The target is an Archease domain-containing protein from Fervidobacterium thailandense.

Target sequence: MFKDISHTADLAYEVVCRDGEELLKDVIEIVRTHTEFQEEAVRGKNGAKVQKSKRKCYNKLRNLDNVDEDLLFDIVNEIILIIDTGYFPTKVEGTCVYFESRKAVCRLKALTYHMLTIEKEGDNFRIRMVFDV

Starting binder sequence: QLDVETLIRKMKSDGRKEKVYKIYKIYVEALEEVENSGYSPEEAREIRRRIKEFFLRQIANFLRRKEREREREKRKKRKQ

Folding the sequences together gives this model.
Amino acid sequence: MFKDISHTADLAYEVVCRDGEELLKDVIEIVRTHTEFQEEAVRGKNGAKVQKSKRKCYNKLRNLDNVDEDLLFDIVNEIILIIDTGYFPTKVEGTCVYFESRKAVCRLKALTYHMLTIEKEGDNFRIRMVFDV
Amino acid sequence: QLDVETLIRKMKSDGRKEKVYKIYKIYVEALEEVENSGYSPEEAREIRRRIKEFFLRQIANFLRRKEREREREKRKKRKQ
């Protein structure tokens, strides 16, 4: 009997997109799929729910022809980090991601450089991402 | 915090050090965010622990990509 002991590269995704907005929407859906919510935030001083928001814009994603693996590594991992600091992505507009405060834990530990690629195919880009879990 | 700064200082000066420093900047900004967010001391401690683990993992992933490529090439050379 044998077992697969490759735990560091458990999840691989392939994204096909036309532009940076579609890429971000797909990335956000991948991240959401692997995010578990924790207890609701404690209410504020007057019993009102405390609500904070955050926006991160990635202008370099406006032209995917200029995007390499290092930029993908930086952007995707920043999104995961923001979730770990207590935010949850709620919307993508253009190349901006909007977050609202919510305690959550993302099962994806990091996007790795393992087999990380972005390749142009006609009017589309094909992106391969492998995450540690 | 101390282990992170020590790691960066011990790295050889080349293009890899600049990438690690970029990752470190993100880590510092995340810590500042937690400090300014009004979390309880217990919440802040746990969040900082996750941020440190995230940063070290990013560094490890970056530094290990050459090793993974070398291992893959060794497997392709296997002939019998």

Every structure and every effect on binding described here is a computational prediction rather than a measurement.

## Mutant 1: Arg65 to Gln

Arg65, in the binder's third helix, forms a salt bridge with target Asp70 and rests against target Tyr113. The Gln mutant should bind more tightly than the starting design, and it becomes the running best. Gln65 gives up the salt bridge but keeps the Tyr113 contact, which suggests that this position does not need a positive charge. Exposed salt bridges often contribute little, because water competes for both partners.

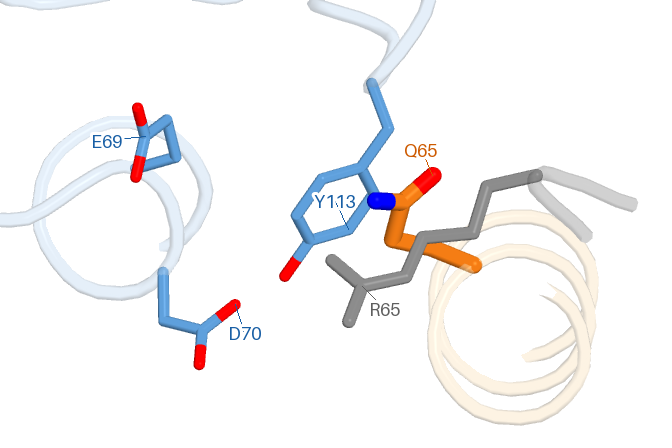
Binder Arg65 to Gln, with the old side chain in gray, the new one in orange, and target Glu69, Asp70 and Tyr113 in blue. Only one of the repeated predictions is pictured each time, with dashes for its possible hydrogen bonds; the description keeps to bonds found in a majority of the models.

## Mutant 2: Arg50 to His

In the running best, Arg50 of helix 3 only grazes target Asp84 and Val105. With His in its place, the model predicts severely impaired binding. No reliable bound arrangement emerges. Such light contacts do not explain the loss, although a positive charge near Asp84 may matter more than they imply.

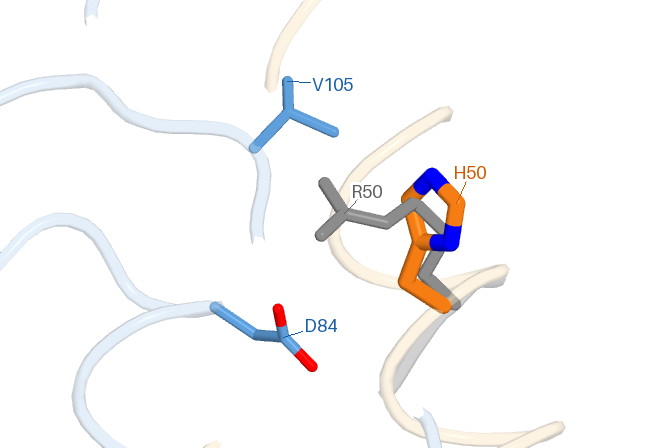
Binder Arg50 to His, beside target Asp84 and Val105.

## Mutant 3: Glu43 to Arg, Ile47 to Leu, Arg57 to Lys

All three substitutions lie in binder helix 3. Glu43 pairs with target Lys103, Ile47 brushes target Asp84, and Arg57 lies against target Lys109 and Ala110. Compared with the running best, this mutant is predicted to bind far more weakly. Its placement on the target is uncertain. Arg43 could repel Lys103, but the effects of the three substitutions cannot be separated.

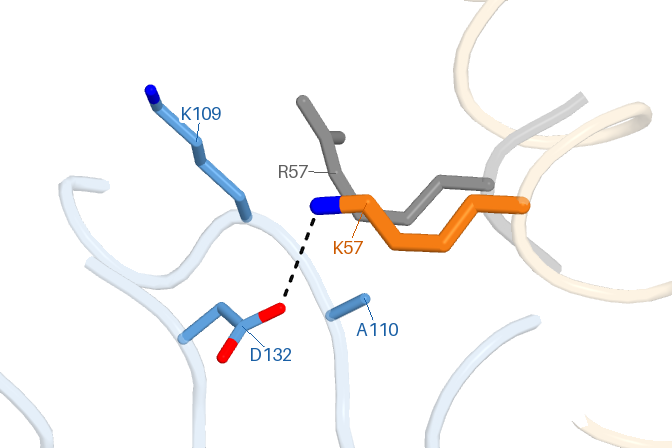
Binder Arg57 to Lys, with target Lys109, Ala110 and Asp132.

## Mutant 4: Arg57 to Glu

Here binder Arg57, which contacts target Lys109 and Ala110, changes alone and reverses its charge. The computed verdict is that the substitution destabilizes binding. The model finds no dependable docking, so the new contacts are unknown. One plausible cause is the nearby target Asp132, which would favor Arg and repel Glu.

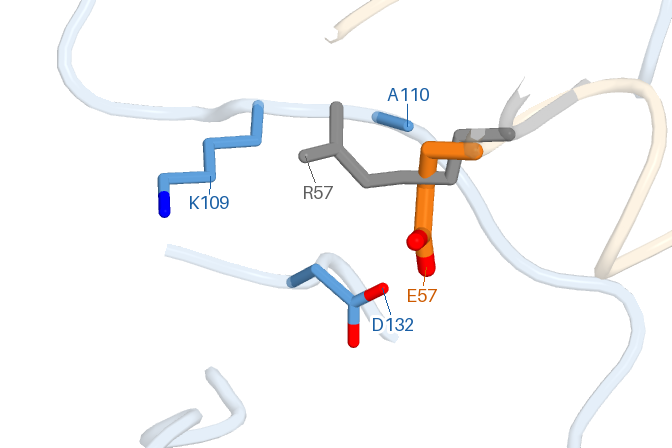
Binder Arg57 to Glu, with target Lys109, Ala110 and Asp132.

## Mutant 5: Lys66 to Arg

Lys66, in helix 3 of the running best, forms a salt bridge with target Asp70. Exchanging it for Arg is a predicted loss for binding. Arg66 holds no lasting contact, although binder Lys19 gains one with target Phe73 and binder Lys22 pairs with target Asp74. Since the charge is unchanged, the shape or reach of the side chain probably makes the difference.

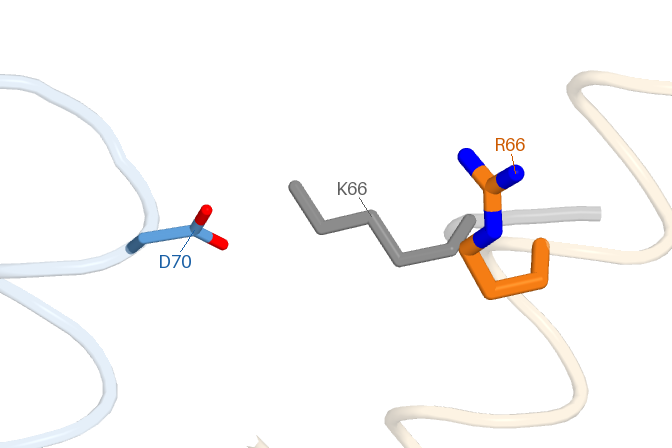
Binder Lys66 to Arg, shown with target Asp70.

## Mutant 6: Lys19 to Pro, Glu33 to Arg, Phe62 to Trp

In binder helix 2, Lys19 pairs with target Asp74, while Glu33 pairs with target Lys54, contacts target Thr85 and Tyr87, and hydrogen-bonds to the latter. Binder Phe62, in helix 3, leans on target Tyr113. Given these substitutions, predicted binding drops sharply. No trustworthy complex results. Proline may disrupt the helix and Arg33 may repel target Lys54, but no single substitution can be blamed.

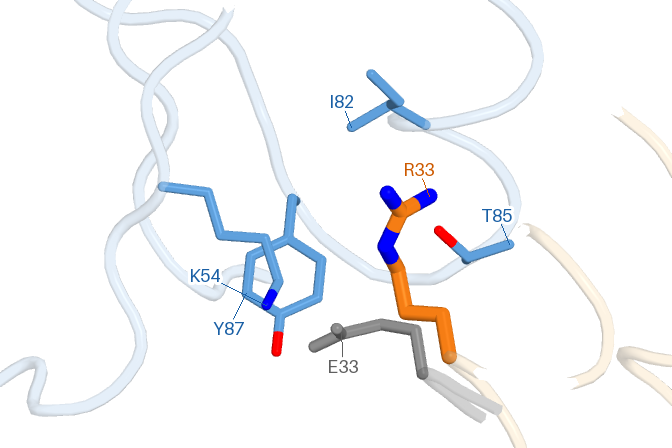
Binder Glu33 to Arg, among target Lys54, Ile82, Thr85 and Tyr87.

## Mutant 7: Phe62 to Leu

This substitution replaces the aromatic ring that binder Phe62 sets against target Tyr113. The mutant should bind about as well as the running best, which stays in place. Leu62 only skims Tyr113, while binder Lys19 picks up a contact with target Phe73. A sizeable aliphatic side chain can apparently stand in for the ring.

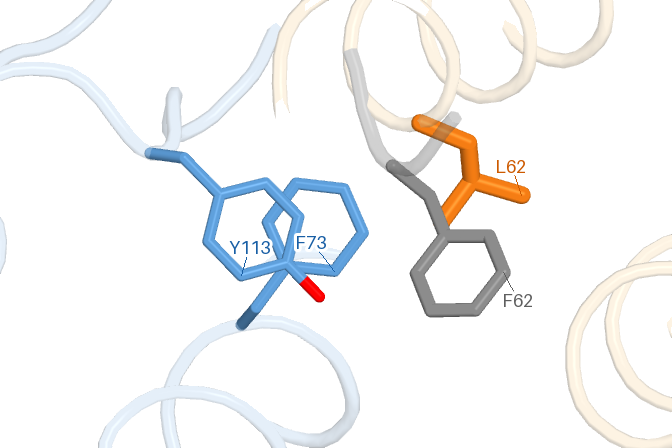
Binder Phe62 to Leu, beside target Phe73 and Tyr113.

## Mutant 8: Arg50 to Val

Binder Arg50, in light contact with target Asp84 and Val105, now becomes a small, branched residue. The model predicts greatly impaired binding. As with His, it cannot place the binder with confidence. That two such different replacements fare alike suggests a need for the length or charge of Arg.

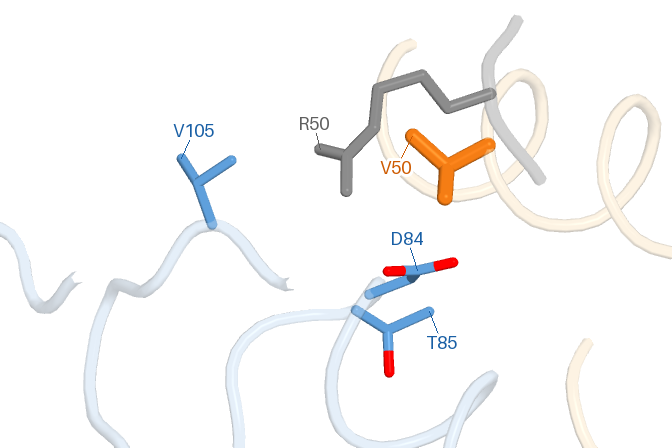
Binder Arg50 to Val, with target Asp84, Thr85 and Val105.

## Mutant 9: Tyr39 to His

Tyr39 sits in the loop between binder helices 2 and 3, where it hydrogen-bonds to the backbone of target Thr85 and rests on target Lys103. Set against the running best, the His mutant is expected to bind more weakly. His39 makes only glancing contact with target Lys49 and Thr85. The shorter side chain probably cannot reach the backbone as Tyr does.

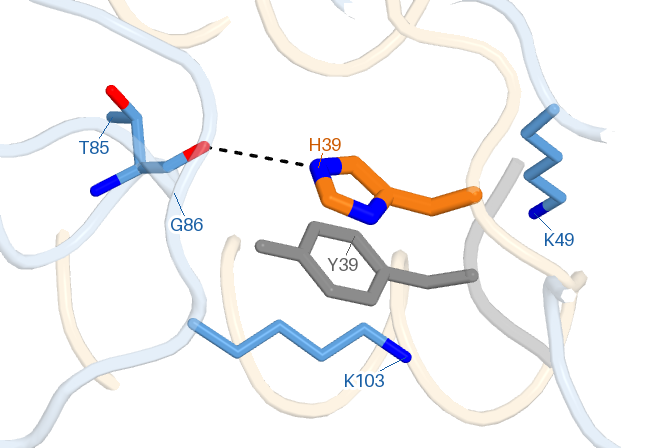
Binder Tyr39 to His, with target Lys49, Thr85, Gly86 and Lys103.

## Mutant 10: Ser37 to Leu

Ser37, in the same binder loop, scarcely reaches target Lys52 and Thr85. Substituting Leu is a large predicted gain for binding, and this mutant becomes the running best, carrying Leu37 and Gln65 forward. Leu37 nestles against target Val42 and Tyr87, and binder Tyr39 now meets Val42 too. The larger nonpolar side chain likely buries a hydrophobic patch that Ser leaves uncovered.

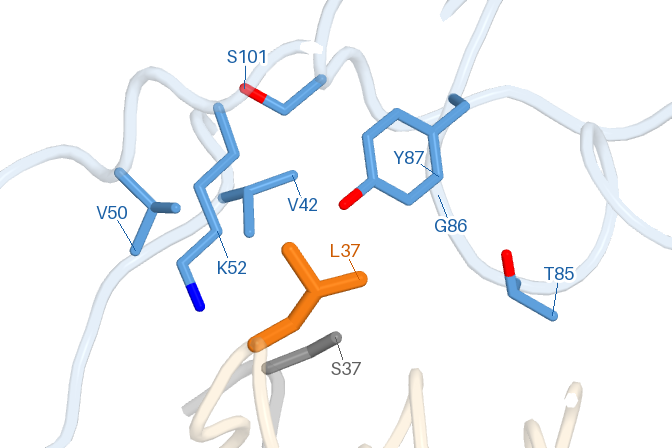
Binder Ser37 to Leu, among target residues including Val42, Lys52, Thr85 and Tyr87.

## Mutant 11: Leu37 to Ile, Phe54 to Thr, Phe62 to Tyr

Binder Leu37 contacts target Val42 and Tyr87. In binder helix 3, Phe54 covers target Asn77, Ile80, Leu81, Lys109 and Ala110, and Phe62 meets target Phe73 and Tyr113. The combination is predicted to be roughly binding-neutral and is not kept.

Ile37 makes only faint contacts, Thr54 touches Leu81 and hydrogen-bonds to target Asp84, and Tyr62 keeps its aromatic neighbors. Elsewhere, binder Lys19 gains bonds to target Asp70 and Tyr113, and target Leu81 trades binder Ala30 and Ile51 for Ile26. The gains and losses may simply cancel.

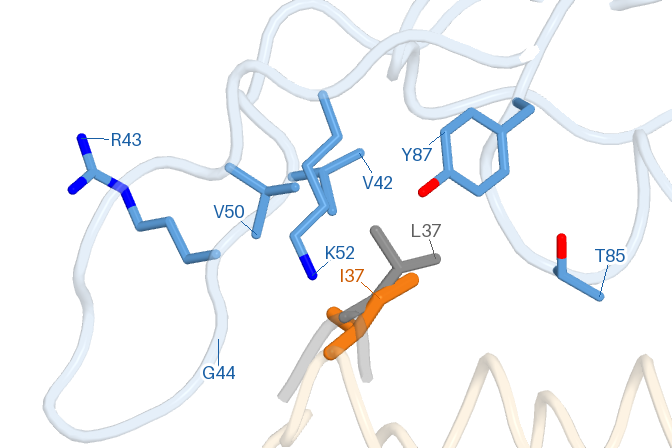
Binder Leu37 to Ile, among target residues including Val42, Val50, Thr85 and Tyr87.

## Mutant 12: Phe62 to Val

Binder Phe62 lies against the rings of target Phe73 and Tyr113. With Val at this position, modelled binding drops. Val62 retains Phe73 but loses Tyr113, and new contacts from binder Lys19 and Gln58 do not appear to compensate. Since Leu is tolerated in the earlier background, Val is probably too short or too poorly suited to a helix.

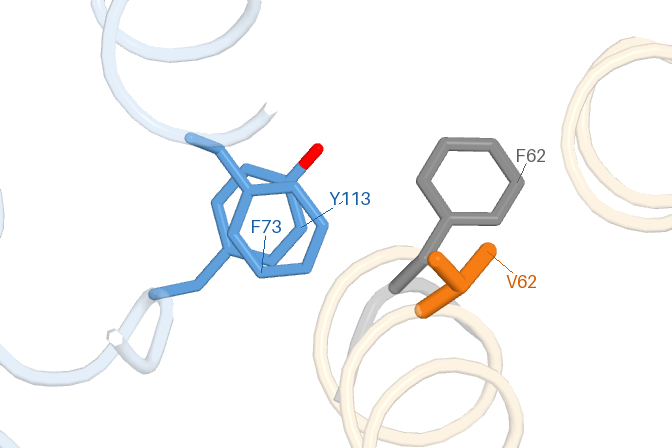
Binder Phe62 to Val, beside target Phe73 and Tyr113.

## Mutant 13: Ile47 to Arg

Ile47, in binder helix 3, makes marginal contact with target Asp84 and Thr85. The Arg mutant should bind about as tightly as the running best, and it is not retained. Arg47 hydrogen-bonds to target Gln38 and to the backbones of target Asp84 and Ala104. Farther along the helix, however, binder Asn61 and Phe62 lose touch with target Thr112 and Tyr113, respectively, which may offset the new bonds.

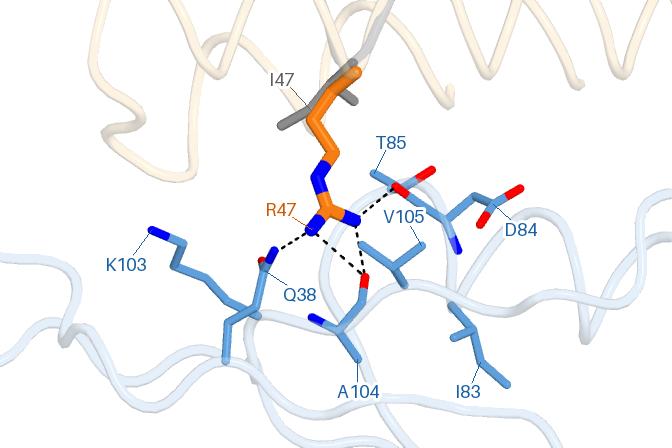
Binder Ile47 to Arg, with target residues including Gln38, Asp84, Thr85 and Ala104.

## Mutant 14: Lys22 to Ser

Lys22, in binder helix 2, lies just within reach of target Asp74. For the Ser mutant, the model reports impaired binding. Ser22 has no persistent partner, and binder Phe62 loses its contact with target Phe73. Lys probably supplies useful attraction to this acidic part of the target even without a close pairing.

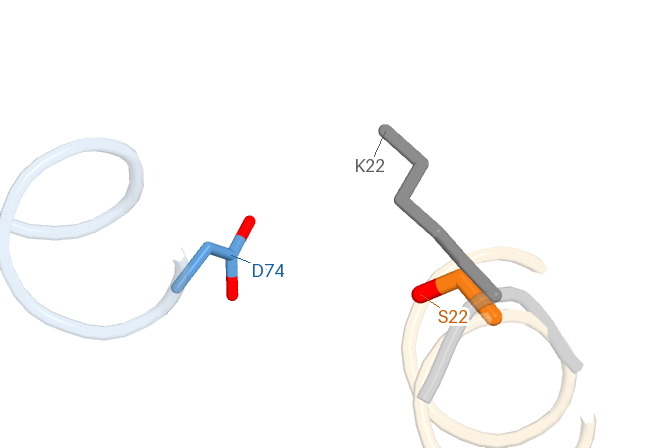
Binder Lys22 to Ser, shown with target Asp74.

## Mutant 15: Lys19 to Asp, Phe54 to Trp, Gln65 to Ile

On the binder, Lys19 forms a salt bridge with target Asp74, Phe54 occupies the site around target Ile80 and Leu81, and Gln65 rests on target Tyr113. Relative to the running best, the mutant is predicted to bind much more weakly.

Asp19 makes no stable contact. Trp54 touches target Asn77 and Leu81 and hydrogen-bonds to the Asn77 backbone, but loses target Ile80, Lys109 and Ala110, while Ile65 stays on Tyr113. Repulsion at position 19 and excess bulk at 54 are both plausible causes, though neither is isolated.

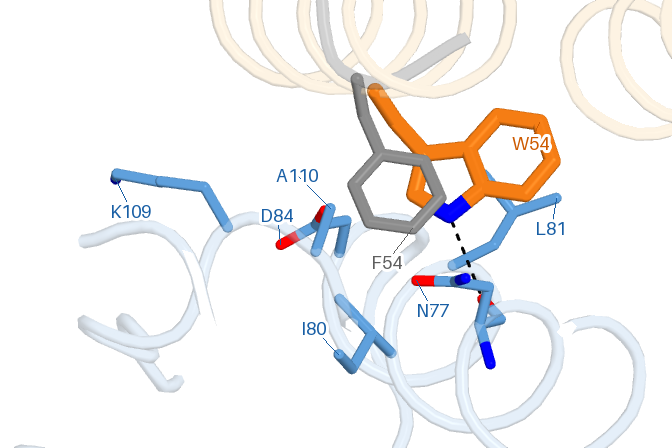
Binder Phe54 to Trp, among target Asn77, Ile80, Leu81, Asp84, Lys109 and Ala110.

## Mutant 16: Tyr39 to Phe

Binder Tyr39 contacts target Val42 and hydrogen-bonds to the backbone of target Thr85. Phe is the same side chain without the hydroxyl. The predicted verdict is a strong destabilization of binding. Phe39 lies against target Lys103 instead, and the hydrogen bond is gone. Taken with the His mutant, this suggests that a precisely placed hydroxyl anchors the loop.

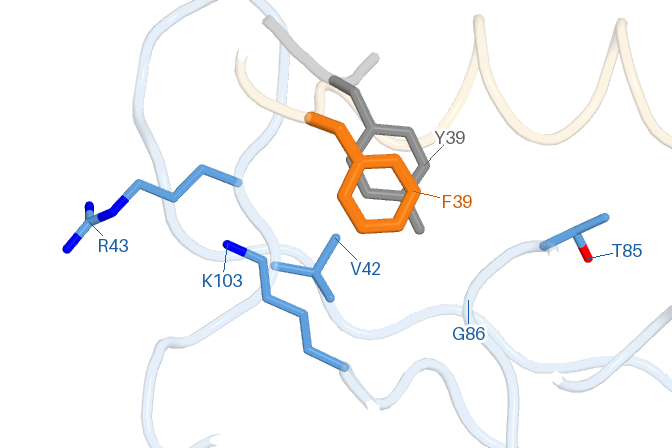
Binder Tyr39 to Phe, with target residues including Val42, Thr85 and Lys103.

## Mutant 17: Lys19 to Met, Arg50 to Phe, Arg57 to Asp

In the running best, Lys19 pairs with target Asp74, Arg50 brushes target Asp84 and Ala104, and Arg57 lies along target Lys109 and Ala110 while pairing with target Asp132. Together, the substitutions are a large computed loss for binding.

The binder docks differently, with neither Met19 nor Phe50 steadily engaged. Asp57 forms a salt bridge with Lys109 but sits close to the like-charged Asp132. Removing three positive charges that face acidic residues is the likely cause, although each one's share is unknown.

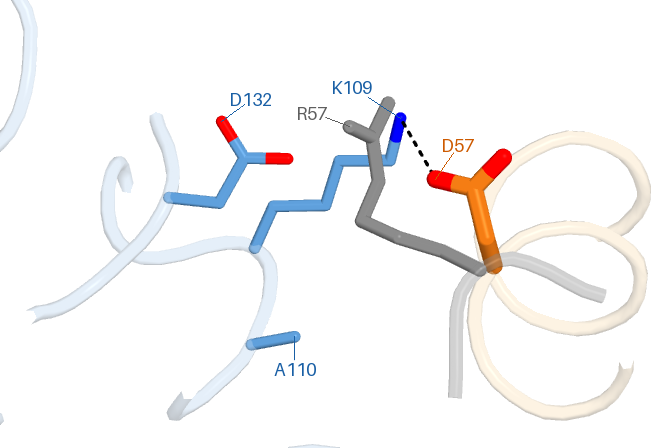
Binder Arg57 to Asp, with target Lys109, Ala110 and Asp132.

## Mutant 18: Asn61 to Ser

Asn61, in binder helix 3, sits against target Phe73 and Thr112. Given Ser here, predicted binding stays about level, and the running best is unchanged. Ser61 preserves those contacts and adds a hydrogen bond to the backbone of target Tyr113, while binder Tyr39 parts from target Val42. Either small polar side chain seems to suit the site.

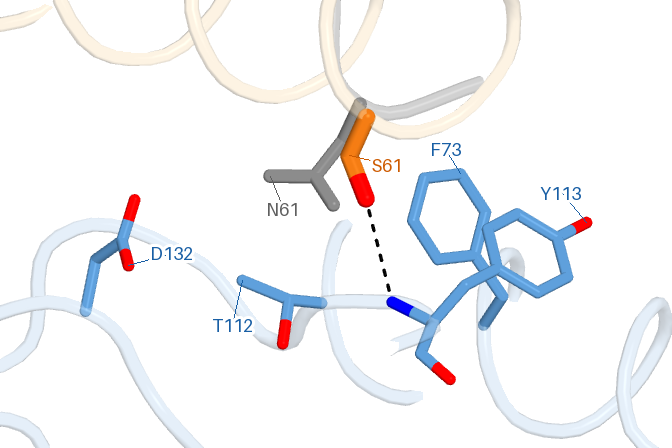
Binder Asn61 to Ser, with target Phe73, Thr112, Tyr113 and Asp132.

## Mutant 19: Ile47 to Arg, Phe54 to Arg, Gln65 to His

Along binder helix 3, Ile47 grazes target Asp84 and Thr85, Phe54 covers target Asn77, Ile80, Leu81, Lys109 and Ala110, and Gln65 meets target Tyr113. This mutant should bind more tightly than the running best, and it takes over that role.

Arg47 hydrogen-bonds to the Asp84 backbone, and His65 remains on Tyr113. Arg54 stretches across Ile80 and Leu81, forms a salt bridge with Asp84, and hydrogen-bonds to the backbones of target Cys106, Leu108 and Lys109. Elsewhere, binder Lys19 gains bonds to target Asp70 and Tyr113, while binder Glu33 and Leu37 lose contacts with target Tyr87. Arg54 may suit its site by combining a nonpolar stem with a charged, hydrogen-bonding tip. Still, although Arg47 alone is neutral, neither of the other substitutions is tested singly, so the credit belongs to the set.

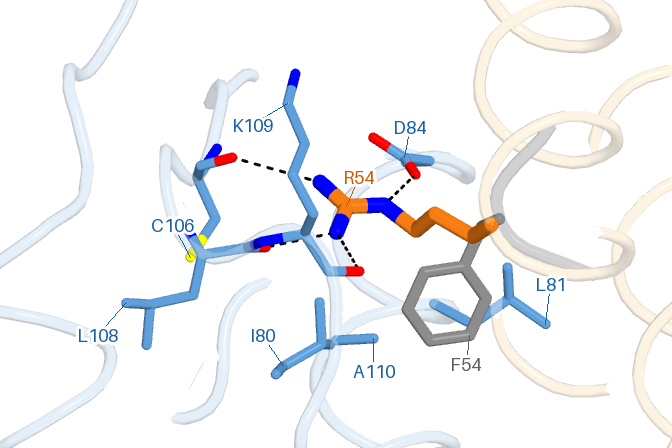
Binder Phe54 to Arg, among target Ile80, Leu81, Asp84, Cys106, Leu108, Lys109 and Ala110.

## What the predictions favor

Mutant 19 is the best design overall and is predicted to bind far more tightly than the starting binder. It carries Ser37 to Leu, Ile47 to Arg, Phe54 to Arg and Arg65 to His.

Final binder sequence: QLDVETLIRKMKSDGRKEKVYKIYKIYVEALEEVENLGYSPEEARERRRRIKERFLRQIANFLRHKEREREREKRKKRKQ

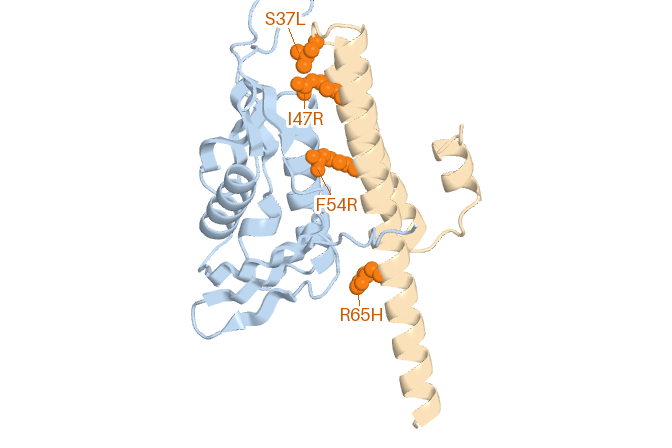
The final complex, with the target in pale blue, the binder in pale orange, and side chains that differ from the start as orange spheres.

The predictions favor a binder whose second and third helices present positive charges to the target's acidic residues. Binder Lys19 and Lys22 face target Asp74, binder Arg47, Arg50 and Arg54 gather around target Asp84, and binder Arg57 pairs with target Asp132. Single substitutions support keeping Lys22, Arg57, Lys66 and especially Arg50, whereas the case for Lys19 and Arg54 rests on contacts and combined changes.

In the binder's connecting loop, the predictions favor Leu37, a hydrophobic side chain that reaches target Val42, and Tyr39, whose hydroxyl can bond to the backbone of target Thr85. Near target Phe73 and Tyr113, they accept a small polar residue at binder position 61 and favor a large hydrophobic one at 62, with Gln or, in combination, His at 65.

The binder substitutions to avoid are those predicted to weaken binding: replacing Arg50, removing the charge at 22, reversing it at 57, losing the Tyr39 hydroxyl, shortening position 62 to Val, and even exchanging Lys66 for Arg.